The target was a bacterial four-helix bundle protein.

Target sequence: MGKQLLRSGTSVLANYIEANSASSKKDFINFFTHALKSANESKVWLTLLRDTDKGDRTELEWLLKELIEIANVLASSILILKGKR

Starting binder sequence: QRRRDRELDSELIARALYLLSVFNPDQVQQIPEKFEEVADELIEEIEEEDDDDSEEDLRELRRNIRRAMREMAEIGVRLIEVVAKLAKLVLN

All structures and binding outcomes described here came from computation, not experiment.

The first mutant carried I46V, in the binder's second helix, where Ile46 had no steady contact with the target. Predicted binding was essentially unchanged, and the starting sequence remained the working design. Valine reached target Lys84, a contact that apparently added little.

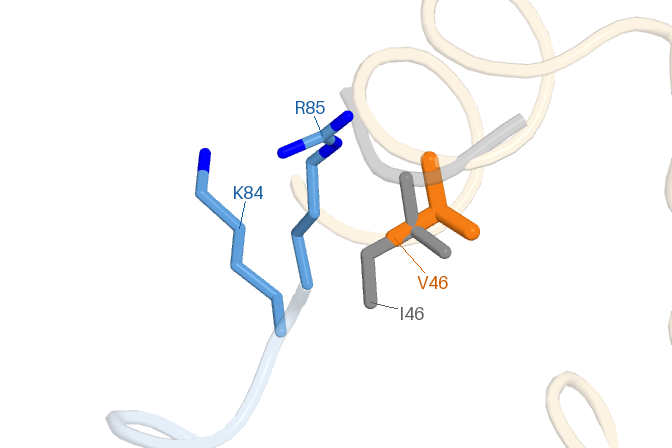
I46V near target Lys84 and Arg85, with the old side chain in gray, the new one in orange and target residues in blue. Dashes in these pictures mark polar contacts in a single prediction; a bond that most other predictions lack is treated as absent in the text.

In the same helix, L42F replaced a leucine that rested against target Leu81. This mutant was predicted to bind more tightly and became the working design. Phenylalanine kept Leu81 and added target Lys25, Phe28 and Ile29. The broad ring probably covered this largely hydrophobic patch better than leucine could.

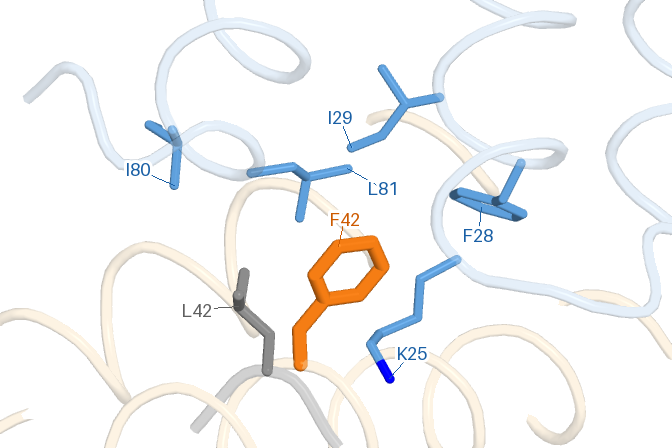
L42F with target Lys25, Phe28, Ile29, Ile80 and Leu81.

E45Y+V90H changed the binder's Glu45, which formed a salt bridge with target Lys25, and its Val90, which touched target Leu6 from the third helix. The pair was expected to be a far weaker binder and was dropped. No reliable bound arrangement emerged, so the new contacts were unknown. Losing the charge pair or placing polar histidine against a leucine could each have contributed.

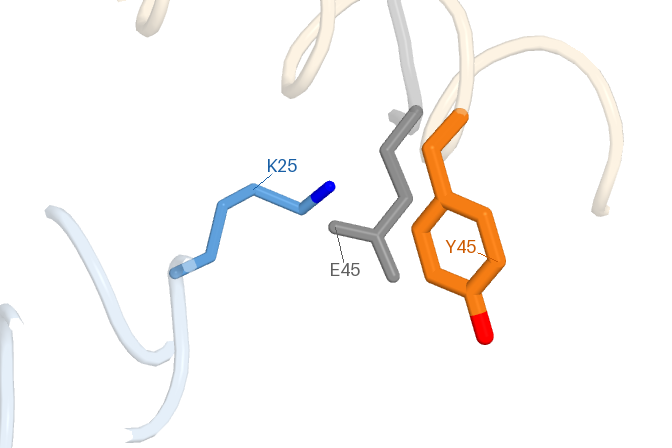
E45Y beside target Lys25, with the mutant overlaid on the working design's pose.

Near the end of the third helix, L89F altered a leucine that contacted target Leu63. The prediction showed no real change in binding, and the substitution was not kept. The ring lay against target Leu49, Gly55 and Leu60 instead, apparently trading one modest contact area for another.

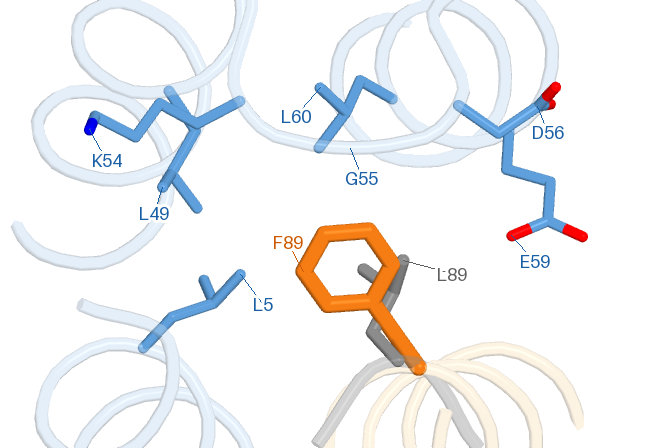
L89F among target Leu49, Gly55, Leu60 and their neighbors.

L12F+E45R combined a change in the first helix, where Leu12 lay against target Lys3, Leu6 and Arg7, with replacement of the glutamate paired to target Lys25. The mutant was predicted to bind much more weakly and was discarded. Phe12 retained only Arg7, while Arg45 put positive charge near Lys25. Turning attraction into repulsion was a plausible cause, though the lost packing could also have mattered.

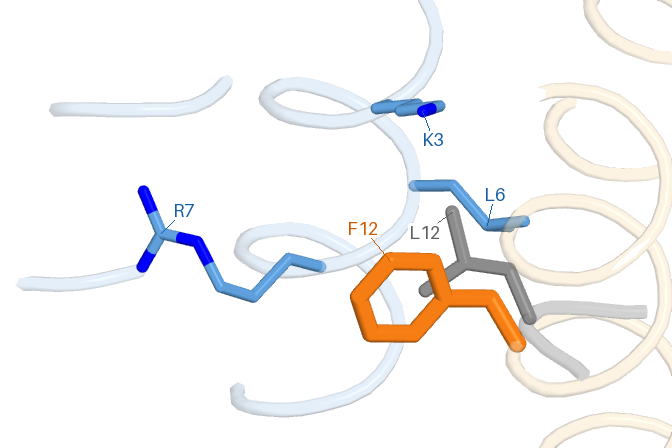
L12F with target Lys3, Leu6 and Arg7.

Next came K34H+L86M. In the second helix, Lys34 hydrogen-bonded to the backbone of target Asn20; in the third, Leu86 sat against target Leu5, Gly9 and Leu63. Together the substitutions were expected to give a stronger binder, and both entered the working design. Histidine preserved the hydrogen bond and also packed against Asn20, while flexible methionine kept leucine's partners and reached target Leu67. Either closer fit might have explained the gain, since neither was tested alone.

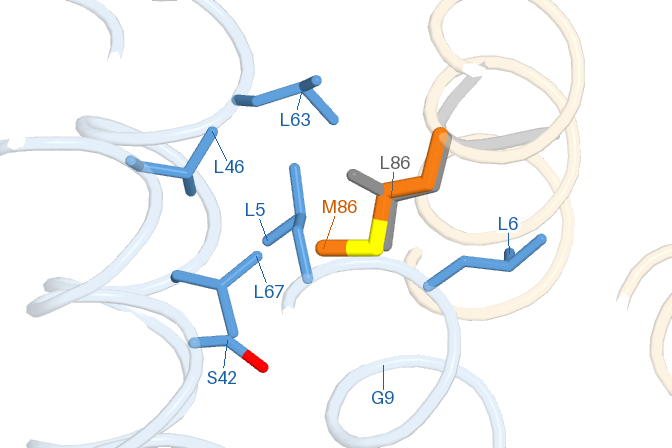
L86M surrounded by target residues including Leu5, Gly9, Leu63 and Leu67.

K85V+L89F targeted the end of the third helix. Lys85 formed a salt bridge with target Glu59 and leaned on Trp62 and Leu63, whereas Leu89 now only grazed target Leu5, Leu60 and Leu63. Binding was predicted to stay about level, so the working design stood. Valine touched the same residues as lysine without the charge pair, and Phe89 met target Gly55 and Leu60. Because L89F alone had been neutral, this salt bridge seemed dispensable.

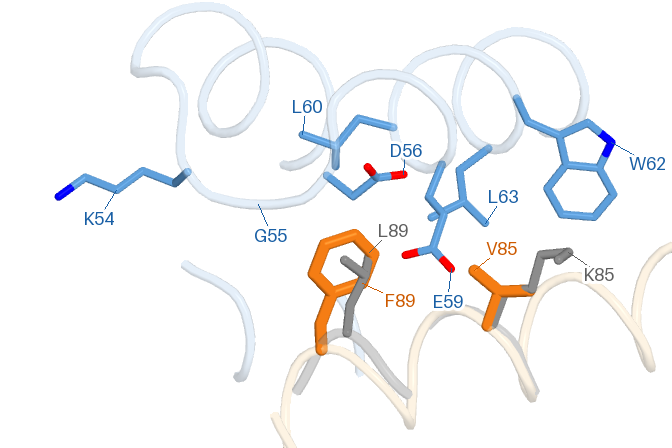
K85V+L89F near target Gly55, Glu59, Leu60, Trp62 and Leu63.

F42I exchanged the ring spanning target Lys25, Phe28, Ile29 and Leu81 for a branched aliphatic side chain. The mutant was predicted to bind more weakly and was set aside. Isoleucine held on only to Lys25, suggesting that this site needed reach and breadth as well as hydrophobicity.

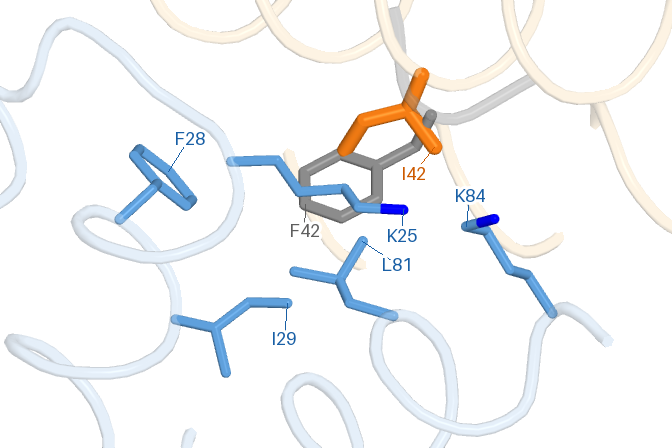
F42I with target Lys25, Phe28, Ile29, Leu81 and Lys84.

In F35L+L89E, the second helix gave up Phe35, which nestled against target Tyr16, Asn20, Phe28 and Phe32, and the third gave up the lightly engaged Leu89. A far weaker binder was expected, and neither substitution was retained. The binder shifted on the target, Leu35 touched only Ala19 and Phe28, and Glu89 found no steady partner. Disrupting the aromatic cluster seemed the likelier cause, but the new charge could not be excluded.

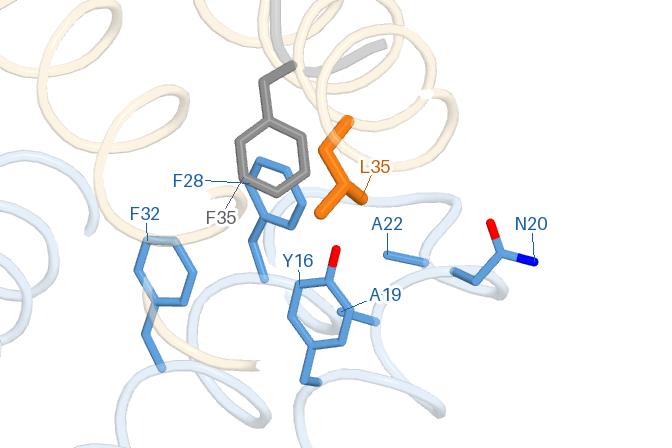
F35L with target Tyr16, Ala19, Asn20, Phe28 and Phe32.

I31M+F42I changed Ile31, a second-helix residue touching target Asn20, along with the phenylalanine on the patch around target Phe28. Predicted binding was much weaker, and the pair was rejected. Met31 added target Tyr16, while Ile42 contacted Lys25 and Leu81 but missed Phe28 and Ile29. The drop exceeded that for F42I alone, hinting at a cost from methionine that its contacts did not explain.

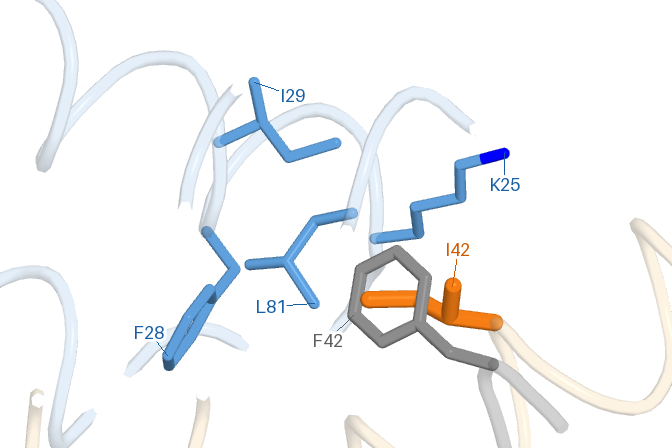
F42I, from the double mutant, with target Lys25, Phe28, Ile29 and Leu81.

N64D introduced a negative charge in the third helix, where Asn64 touched target Ile80. The mutant was predicted to bind about as tightly as the working design and was not adopted. Aspartate, nearly identical in shape, kept the contact, and its charge seemed to be tolerated.

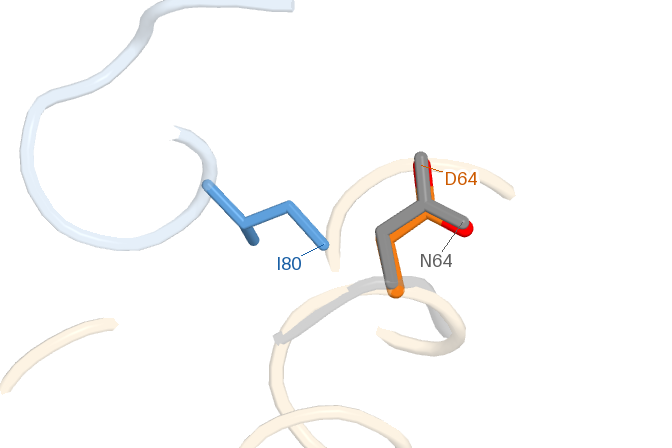
N64D beside target Ile80.

V38D placed a negative charge in the second helix, replacing a valine that lay against target Phe28. This mutant was expected to be a much weaker binder and was abandoned. Aspartate merely brushed target Ala19, Ala22 and Phe28, and the binder's Phe42 lost target Ile29. A carboxylate beside this nonpolar surface probably gave up water without finding a compensating partner.

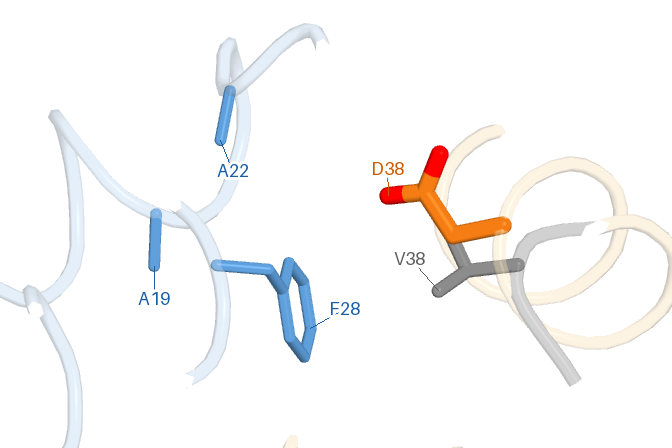
V38D with target Ala19, Ala22 and Phe28.

L12R+F42L replaced the leucine touching target Lys3, Leu6 and Arg7, and returned position 42, whose ring covered the Phe28 patch, to its starting residue. The pair was predicted to bind far more weakly and was not kept. Arg12 contacted only target Arg7, bringing like charges together, and Leu42 touched only Lys25. Undoing the earlier gain presumably explained part of the loss, and repulsion may have added to it.

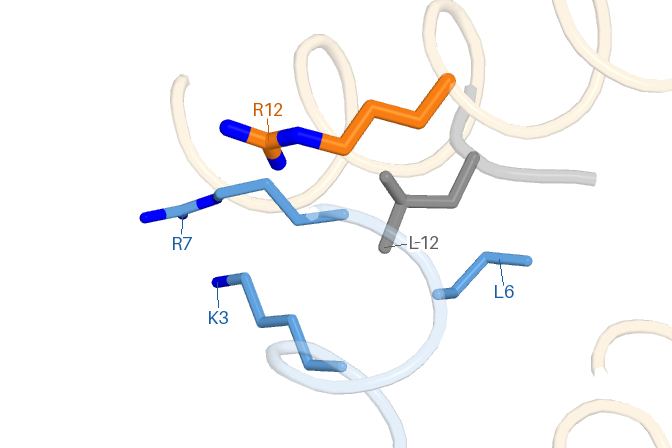
L12R with target Lys3, Leu6 and Arg7.

I46R put a long, charged side chain where isoleucine still lacked a steady target partner. Expected binding hardly moved, leaving the working design in place. Arginine hydrogen-bonded to the backbone of target Ile80 and touched Gly83. As with valine, new contacts at this apparently peripheral position brought no clear benefit.

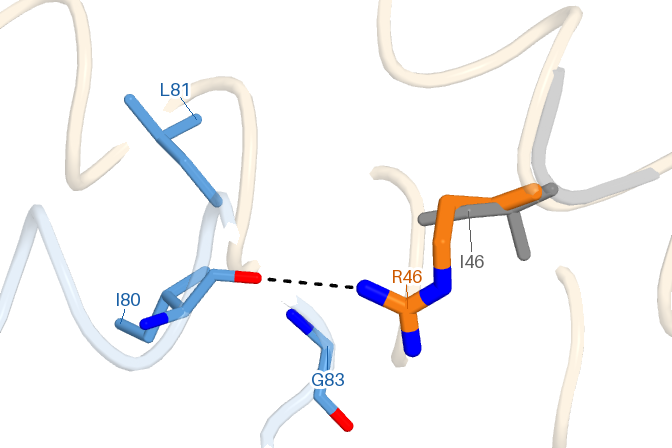
I46R near target Ile80, Leu81 and Gly83.

L89F was then tried alone on the updated working design, where Leu89 skimmed target Leu5, Leu60 and Leu63. The mutant was predicted to bind neither more tightly nor more weakly, and was passed over. The ring again reached target Leu49, Gly55 and Leu60, but the binder's Lys85 lost its contacts with target Glu59 and Leu63, perhaps offsetting any gain.

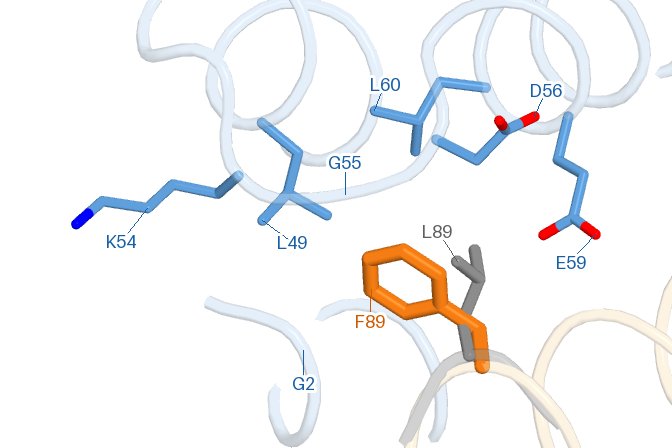
L89F with target Leu49, Gly55, Glu59, Leu60 and nearby residues.

I65F+R78Y brought two aromatic residues into the third helix. Ile65 had only glancing contact with target Ile80 and Leu81, while Arg78 formed salt bridges with target Glu66 and Glu69. The result was expected to be a far weaker binder and was discarded. Phe65 packed against Leu81, but Tyr78 scarcely reached Glu66 and Ile70. Losing the salt bridges was a likely cause, although the binder's Phe42 also lost target Ile29, so crowding by Phe65 remained possible.

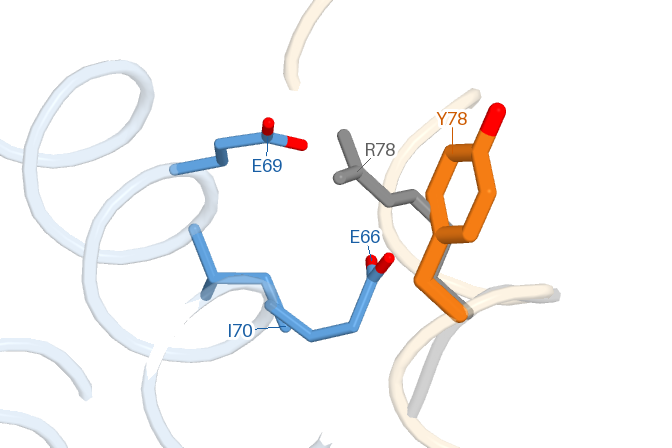
R78Y with target Glu66, Glu69 and Ile70.

L12Q made the residue facing target Lys3, Leu6 and Arg7 polar but uncharged. Predicted binding stayed much the same, and leucine was retained. Glutamine kept Leu6 and Arg7, suggesting that the position did not strictly require a hydrophobic residue.

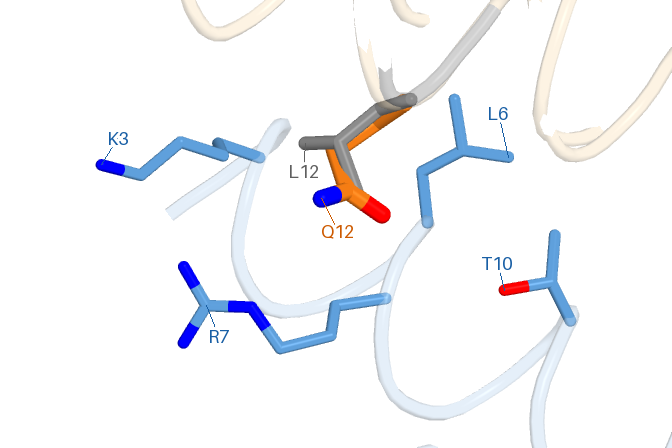
L12Q with target Lys3, Leu6, Arg7 and Thr10.

The best design overall carried K34H+L42F+L86M and was predicted to bind far more tightly than the starting binder.

Final binder sequence: QRRRDRELDSELIARALYLLSVFNPDQVQQIPEHFEEVADEFIEEIEEEDDDDSEEDLRELRRNIRRAMREMAEIGVRLIEVVAKMAKLVLN

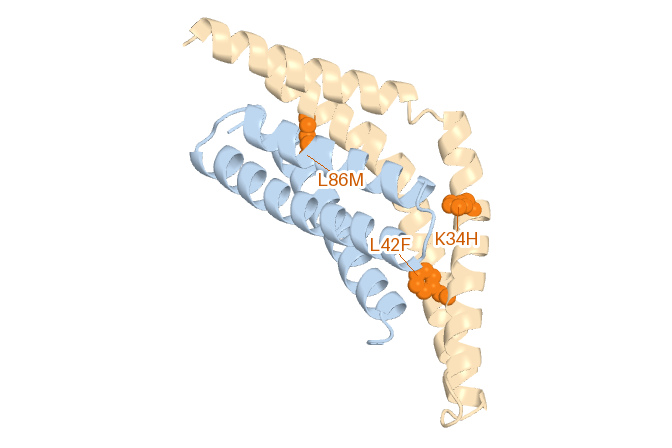
The final complex, with the target in pale blue, the binder in pale orange and the substituted side chains as orange spheres.

The predictions favored a binder that covered the target's hydrophobic surface closely. The clearest preferences were phenylalanine at binder position 42, spanning target Lys25, Phe28, Ile29 and Leu81, and nonpolar valine rather than aspartate at 38. Paired substitutions gave less certain support for the binder's Phe35 in the aromatic cluster, His34 beside target Asn20, and Met86 among the target's leucines. The binder's Leu19, Phe23, Met72, Ile75, Leu79 and Val82 supplied much of the remaining modelled packing but were never varied.

The predictions also leaned toward complementary charges, with binder Glu45 facing target Lys25 and binder Arg78 facing target Glu66 and Glu69, though neither was changed in isolation. Binder positions 46, 64, 85 and 89 tolerated some variation without predicted gain, as did 12 with glutamine. The changes to avoid were smaller side chains at 42 and negative charge at 38, and probably loss of the ring at 35 or positive charge opposite target Arg7 and Lys25.